Student: The target is a bacterial toxin of the BrnT family, with this sequence: MITYEWDRRKETSNIRKHGISFHEASTVFLDIFSMTFFDPDHSDVEDRFITLGNTTTGLLLFVAHTDRGDSNRIISAREATRNERNAYEKNRQKR

The starting design is a minibinder of 89 residues: DEPPIVSFSEEELERLKKAIESGDEEAFKQVLVRLIKEMPNLTEGNLKYLPKSVRAVVLQHFGREYAEKASKVVSKVVREAYREVKRSR

Computed backbone of the complex, before any changes:
Amino acid sequence: MITYEWDRRKETSNIRKHGISFHEASTVFLDIFSMTFFDPDHSDVEDRFITLGNTTTGLLLFVAHTDRGDSNRIISAREATRNERNAYEKNRQKR
Amino acid sequence: DEPPIVSFSEEELERLKKAIESGDEEAFKQVLVRLIKEMPNLTEGNLKYLPKSVRAVVLQHFGREYAEKASKVVSKVVREAYREVKRSR
């Protein structure tokens, strides 16, 4: 039911920089094992969050996004680091 | 003071959804109590971020209407939930 949105220029830059489309990144929000935290360092104008989760193709991503009330705006997406993957797997094993 | 990382099990998500639908703030609080017990690094200083992260997770799974209702409940009960965990150790 949630709507996802993004700036096409930012997606193009993200693909160039990280090889990740925001279409693929949006699928992390279907991951029931995803982990989310508020990012106060980037929340001056609007609340920014990080979600760590698997895409539908099994790629673990670190996705930055904002809460637009009615929608979830994707800002950037990259592959998880080793430490982030370890945290994700530890959390998944507990659940 | 790093923001707490929020992850709910499927069972916890279902309990939150039912609590929101029924207006059962005590049931909602008890899910938060279980969540907080799993957060050894949660302090008075970073507790203020927890409501925002809970809202974001509810939005992801259940959409805007549920997220708005959850945000109101979390604001009412989060500090009480925190204190309950700290007393029980």
């Amino acid at each position: 039911m949630i709507t996802y949105e993004w700036d096409r220029r930012k997606e193009t830059s993200n693909i160039r920089k990280h090889g990740i489309s925001f279409h693929e990144a949006s699928t992390v929000f279907l991951d029931i094992f995803s982990m989310t935290f508020f990012d106060p360092d980037h929340s001056d104008v609007e609340d920014r969050f990080i979600t760590l989760g698997n895409t539908t193709t099994g790629l673990l991503l670190f996705v930055a996004h904002t809460d637009r009330g009615d929608s979830n705006r994707i800002i950037s997406a990259r592959e998880a680091t080793r430490n982030e993957r370890n945290a994700y797997e530890k959390n998944r094993q507990k659940r | 003071d790093e923001p707490p990382i929020v992850s709910f099990s499927e069972e916890e998500l279902e309990r939150l959804k039912k609590a929101i639908e029924s207006g059962d703030e005590e049931a909602f609080k008890q899910v938060l109590v279980r969540l907080i017990k799993e957060m050894p690094n949660l302090t008075e200083g970073n507790l203020k971020y927890l409501p925002k992260s809970v809202r974001a997770v509810v939005l992801q799974h259940f959409g805007r209407e549920y997220a708005e209702k959850a945000s109101k409940v979390v604001s009412k009960v989060v500090r009480e939930a925190y204190r309950e965990v700290k007393r029980s150790r």

Where do the two meet?

Tutor: All the structures and binding effects here are predicted by computation, not measured. The site centres on target strands carrying M35, T36, F37, F38 and F49, with acidic D67 and D70 at one edge. The binder lays an N-terminal loop alongside target T36 and sets helix 3 against the strands, while R64 on its helix 4 pairs with target D70.

Student: Each candidate builds on the best design so far. What does L59->R do?

Tutor: Binder L59, on helix 3, rests against target D67. The edit is predicted to improve binding and is kept. Arginine adds a salt bridge to D67 and hydrogen bonds to the target backbone at G69, D70 and S71. Elsewhere, binder E38 pairs with target K94. A positive hydrogen-bond donor probably suits this acidic edge better than a hydrocarbon does.

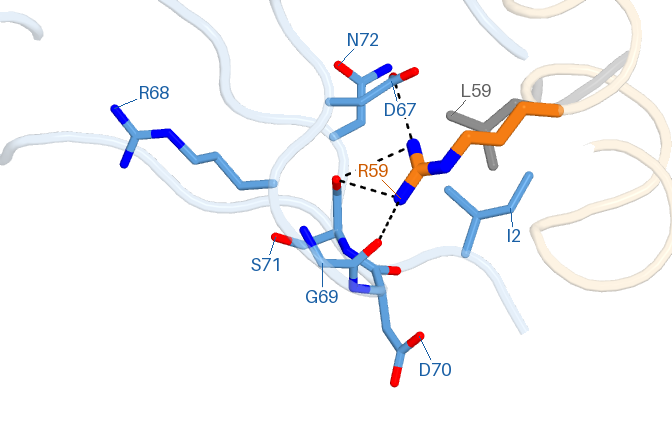
L59->R near target D67, G69, D70 and S71, with the old side chain gray, the new one orange and target residues blue. Throughout, dashed lines are the polar contacts of just the one model drawn; the text counts only contacts that most of the models share.

Student: What about K52->R?

Tutor: Binder K52, also on helix 3, lies against target F38 and F49 and forms a salt bridge with D47. This edit is expected to hurt, so lysine stays. Arginine still touches both rings but loses D47, which likely explains the cost. Keeping a charge does not guarantee keeping its partner.

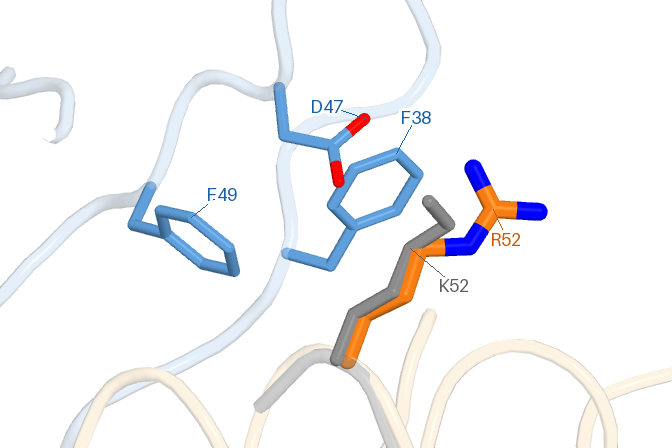
K52->R beside target F38, D47 and F49.

Student: And R59->K?

Tutor: Binder R59 pairs with target D67 and bonds to the backbone from G69 to S71. Predicted binding is essentially unchanged, and R59 remains. Lysine preserves the salt bridge and the bonds to target G69 and S71, drops the one to D70, bonds to N72 and touches I2. Either long, positive side chain seems to serve.

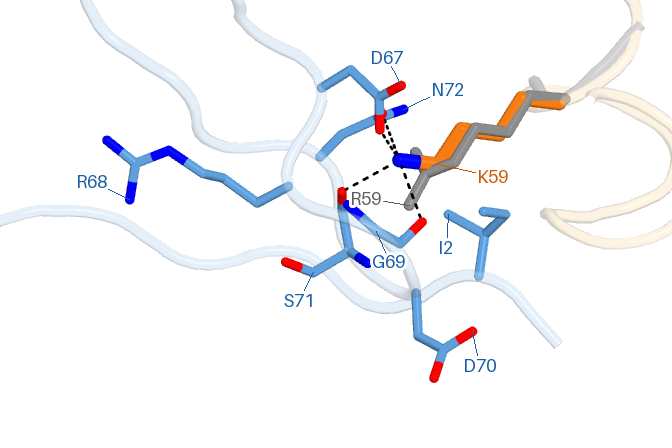
R59->K with target I2 and the stretch from D67 to N72.

Student: How does H61->K fare?

Tutor: Binder H61, on helix 3, only grazes target D31, I32 and S34. The edit is predicted to stabilize the complex, and it joins R59 in the best design so far. Lysine hydrogen-bonds to target S34 and the backbone of D31. Its flexible chain probably delivers a donor to partners that histidine reaches poorly.

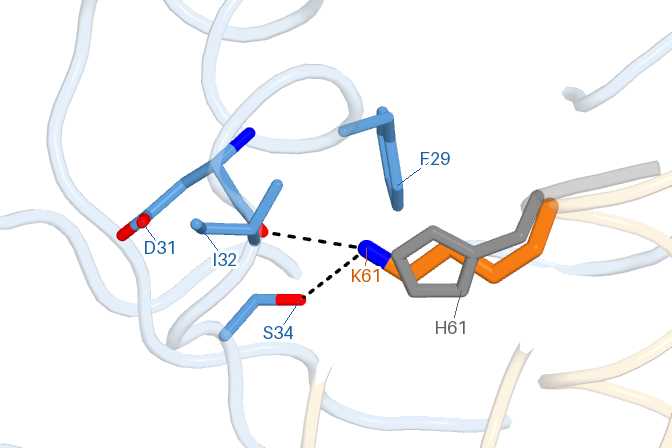
H61->K near target F29, D31, I32 and S34.

Student: What happens with S53->N?

Tutor: Binder S53, on helix 3, hydrogen-bonds to the backbone of target F38. Predicted binding is sharply reduced, so the edit is dropped. Asparagine bonds to the target backbone at T36 instead and presses against T36 and F37. Despite these new contacts, it may be too large where the helix comes close to the strand.

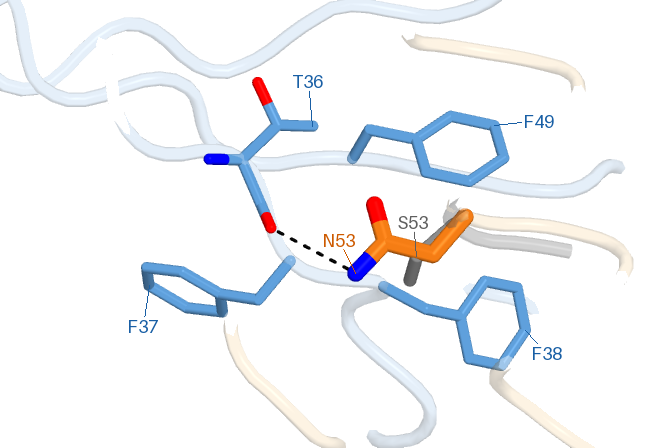
S53->N beside target T36, F37, F38 and F49.

Student: What does S7->L do in the binder's N-terminal loop?

Tutor: S7 touches target M35 and hydrogen-bonds to N91 and the backbone of S34, while its own backbone bonds to target R95. The edit is predicted to impair binding severely, and serine stays. Leucine contacts target F33, M35, N91 and R95 and keeps the R95 bond, but loses those to S34 and N91. Extra packing apparently cannot replace them.

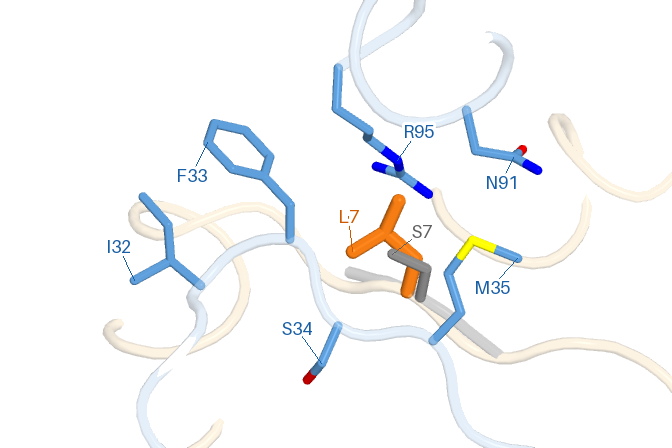
S7->L among target F33, S34, M35, N91 and R95.

Student: And S7->D at the same position?

Tutor: This replaces the same serine, with its links to target S34, M35, N91 and R95. It is expected to hurt greatly and is set aside. Aspartate bonds to target N91 and forms a salt bridge with K94, but gives up S34, M35 and R95. Elsewhere, binder Q60 loses its bond to target T51, and binder R59 touches target I2. Aspartate cannot donate a hydrogen bond as serine does, which may be what the S34 backbone requires.

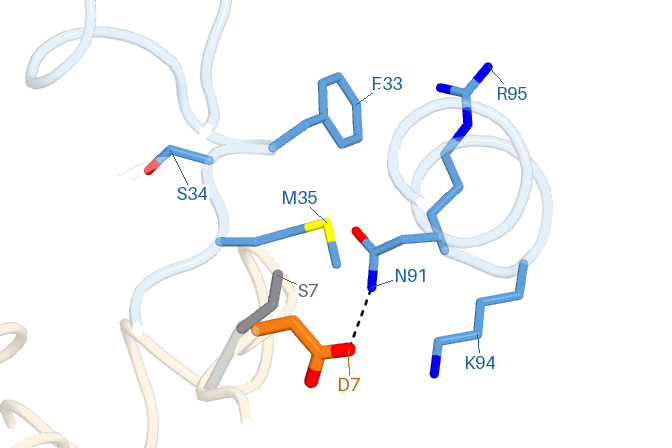
S7->D among target S34, M35, N91, K94 and R95.

Student: What comes of K61->Y?

Tutor: Binder K61 bonds to target S34 and the D31 backbone. The edit is predicted to destabilize the complex markedly, so lysine is retained. Tyrosine keeps the D31 bond but not the one to S34. Binder Q60 also loses its bond to target T51, while binder R59 gains contact with target I2. As with histidine, a rigid ring seems less able than lysine to engage this loop.

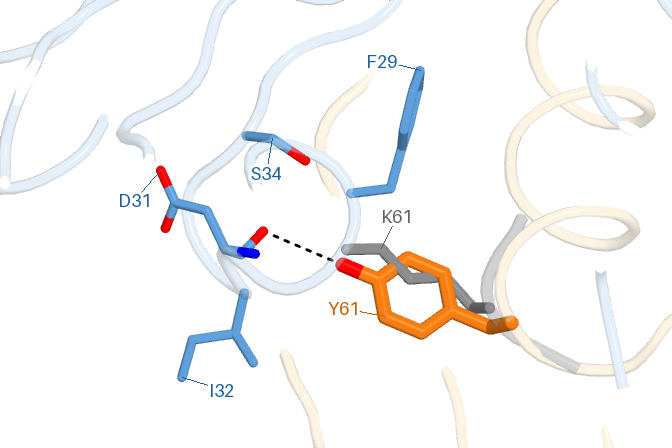
K61->Y near target F29, D31, I32 and S34.

Student: What about R59->L?

Tutor: In the best design so far, R59 pairs with target D67 and bonds to the backbone at G69 and S71. Predicted binding is greatly reduced, and arginine stays. Leucine merely rests on D67, and a new bond from binder K61 to the target F29 backbone does not compensate. Together with the lysine candidate, this suggests that position 59 needs a positive donor.

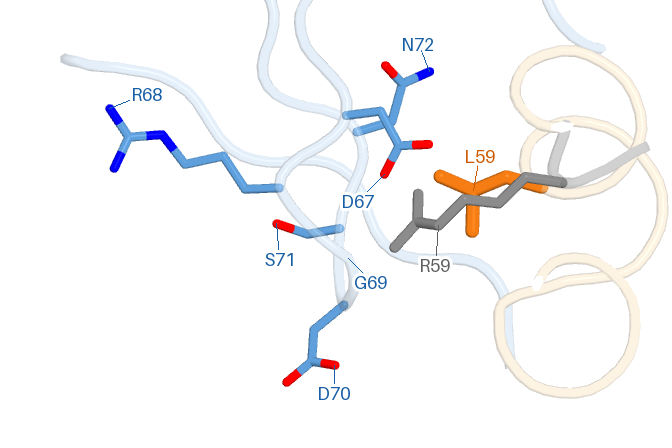
R59->L beside the target stretch from D67 to N72.

Student: How does S7->I turn out?

Tutor: Binder S7 lies against target M35 and bonds with S34, N91 and R95. The edit is predicted to impair binding heavily and is not kept. No reliable arrangement of the complex emerges, so there are no new contacts to interpret. Loss of the small hydroxyl side chain is a plausible cause shared with leucine and aspartate.

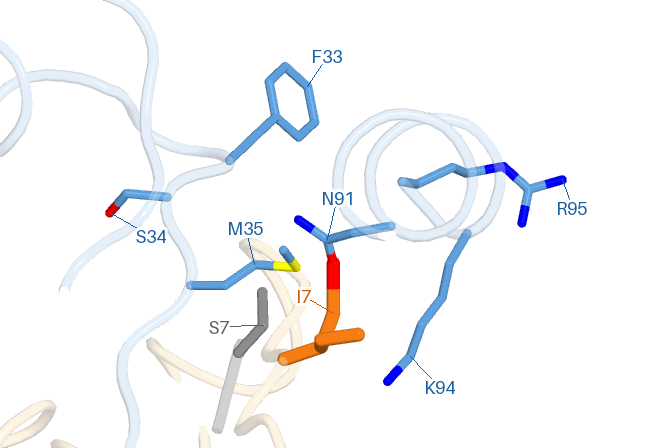
S7->I with target S34, M35, N91 and R95.

Student: What does S53->A do?

Tutor: Binder S53 has that hydrogen bond to the target F38 backbone. The edit is expected to help, and A53 is carried forward with R59 and K61. Alanine only brushes target T36, F37, F38 and F49, so the contacts alone do not explain the gain. Given the asparagine result, this may be a tight spot favoring a small residue with no polar group to bury.

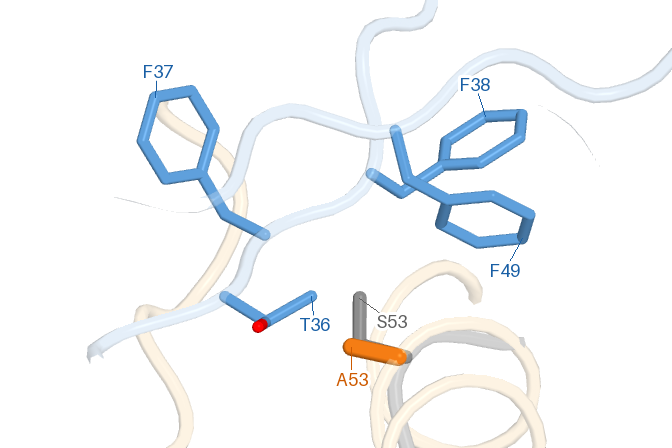
S53->A beside target T36, F37, F38 and F49.

Student: And A56->S, a turn along helix 3?

Tutor: Binder A56 sits against target F49. Predicted binding is improved, so S56 enters the best design so far. Serine keeps that contact, while binder Q60 now touches target H65 and binder K61 bonds to the target F29 backbone. Serine shows no hydrogen bond of its own to the target, so the benefit may come from a subtle settling of the helix.

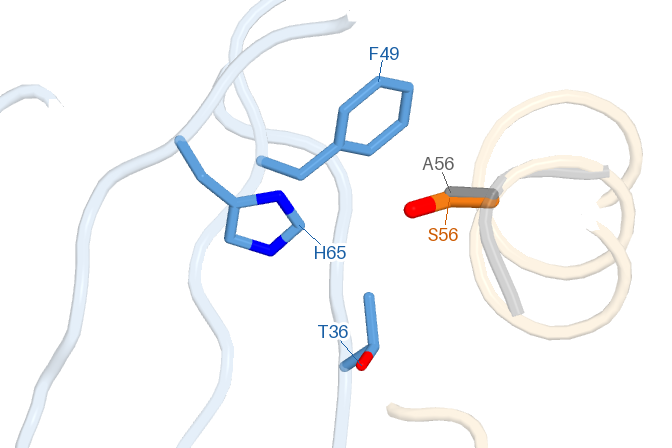
A56->S near target T36, F49 and H65.

Student: What follows from S56->D?

Tutor: Binder S56 leans on target F49. The edit is predicted to destabilize the complex severely, and serine remains. The modelled placement is too uncertain to assign contacts. A larger, negative side chain would plausibly fit poorly beside an aromatic ring and near target D67, where alanine and serine are both accommodated.

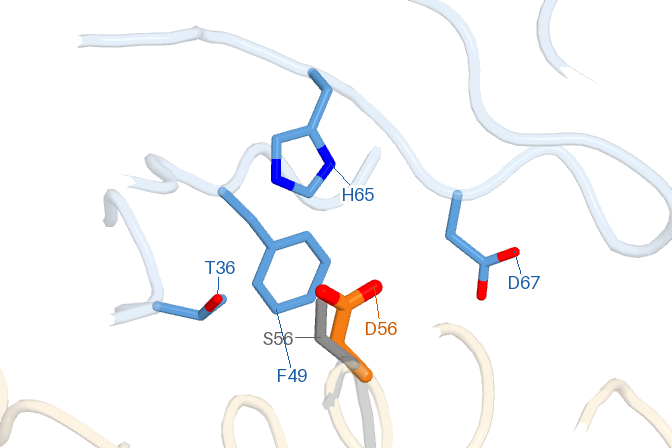
S56->D with target T36, F49, H65 and D67.

Student: How about S9->D?

Tutor: Binder S9, in the N-terminal loop, hardly reaches target R95. Predicted binding is about the same, so S9 stays. Aspartate is just as peripheral and forms no salt bridge. A nearby opposite charge apparently offers little unless the groups actually meet.

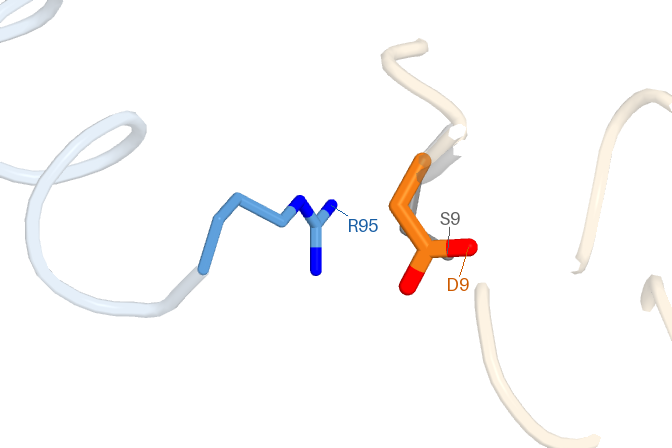
S9->D near target R95.

Student: What is the effect of V57->Q?

Tutor: Binder V57, on helix 3, contacts target T36. The edit leaves predicted binding roughly level, and valine is retained. Glutamine keeps the contact and adds hydrogen bonds to target S34 and T36. Those bonds may only repay the cost of taking its amide out of water.

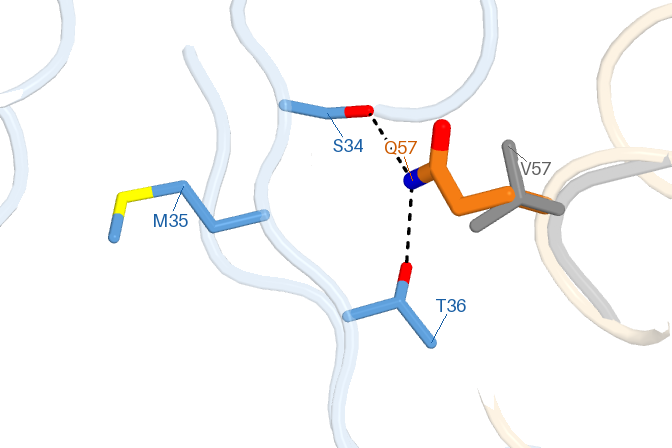
V57->Q beside target S34, M35 and T36.

Student: And I5->T?

Tutor: Binder I5, in the N-terminal loop, lies across target M35 and F37. Predicted binding is effectively unchanged, and isoleucine stays. The smaller threonine holds on to M35 but no longer reaches F37, suggesting that this contact with the ring contributes little.

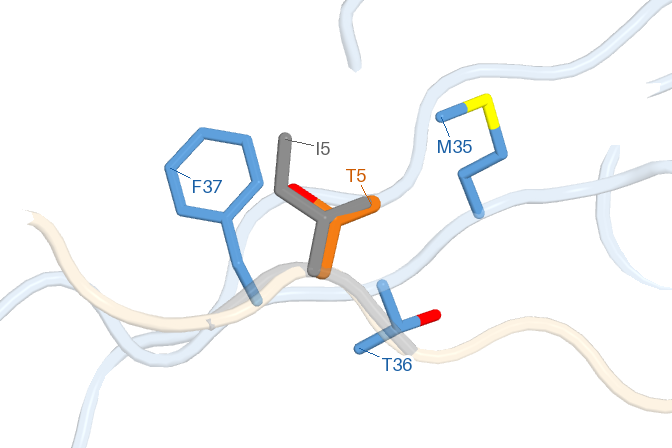
I5->T beside target M35, T36 and F37.

Student: What does F8->W do?

Tutor: Binder F8, in the same loop, makes only glancing contact with target I32 and R95. Predicted binding is much the same, so F8 remains. Tryptophan stays equally marginal, and its larger ring probably finds nothing more to cover. Binder Q60 loses target H65 and binder K61 loses its bond to target F29, so those contacts may be dispensable.

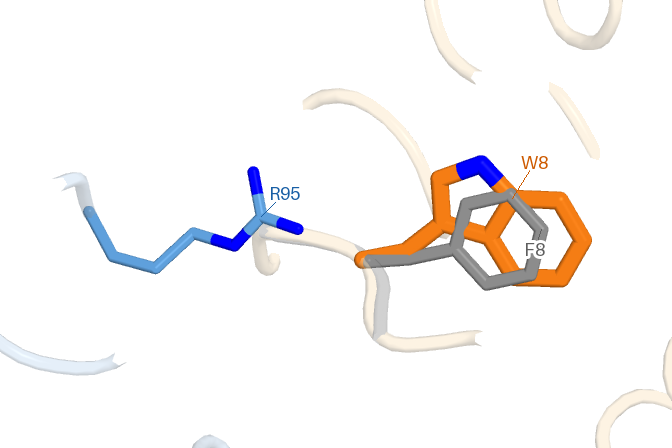
F8->W near target R95.

Student: What happens with V6->M?

Tutor: Binder V6 ties the loop to target T36 through a hydrogen bond between their backbones. The edit is predicted to impair binding strongly and is dropped. Methionine keeps that bond, but binder S7 loses its bond to target S34, and binder Q60 loses its bond to target T51 and its contact with H65. Branched valine favors an extended backbone, so it may hold the loop in a shape that supports these other contacts.

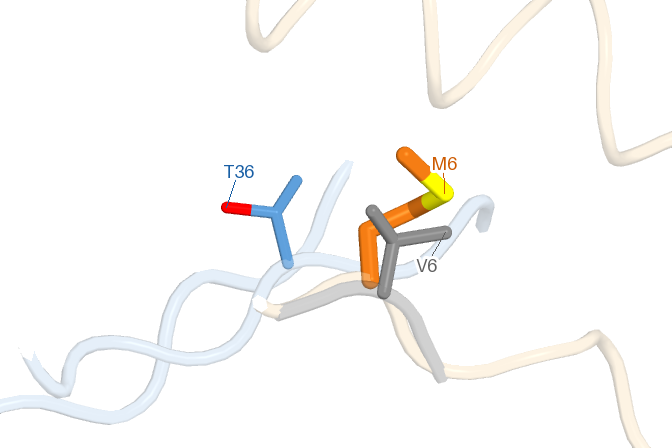
V6->M beside target T36.

Student: Which design comes out best overall?

Tutor: It is the one combining L59->R, H61->K, S53->A and A56->S. Its predicted binding is greatly improved over the start, and its interface is modelled with confidence. Its sequence is: DEPPIVSFSEEELERLKKAIESGDEEAFKQVLVRLIKEMPNLTEGNLKYLPKAVRSVVRQKFGREYAEKASKVVSKVVREAYREVKRSR

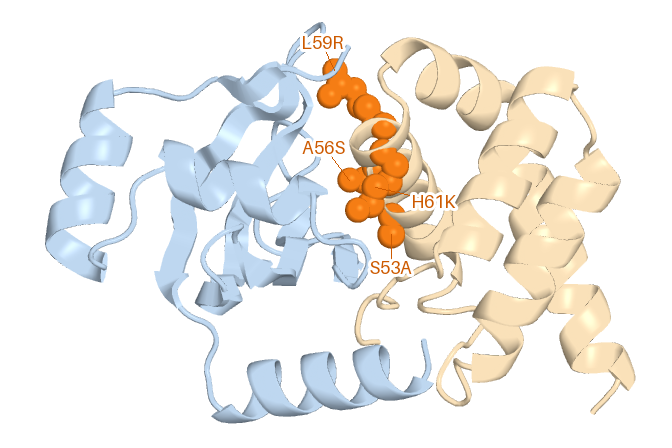
The whole final complex, with the target pale blue, the binder pale orange and the side chains that differ from the start as orange spheres.

Student: So what does this target want from a binder?

Tutor: The predictions favor a helix with small residues facing the target strands and long, positive ones reaching polar partners around them. That means alanine at binder position 53 and serine at 56, arginine or lysine at 59 for target D67 and the nearby backbone, lysine at 61 for target D31 and S34, and lysine at 52 for target D47. In the binder's loop, they favor valine at 6 alongside target T36 and serine at 7 bridging target S34 and N91.

Binder P3 and Y49 cover target F38 and P40, binder Q60 bonds to target T36 and T51, and binder R55 and R64 pair with target D67 and D70, though no candidate tests these residues directly. Binder positions 5, 8, 9 and 57 tolerate the edits tried without gaining from them.

The predictions argue against asparagine at 53, aspartate at 56, leucine at 59, a ring at 61, arginine at 52, methionine at 6, and hydrophobic or acidic replacements at 7. Added contacts are not expected to help when they crowd the helix or displace a well-placed hydrogen bond.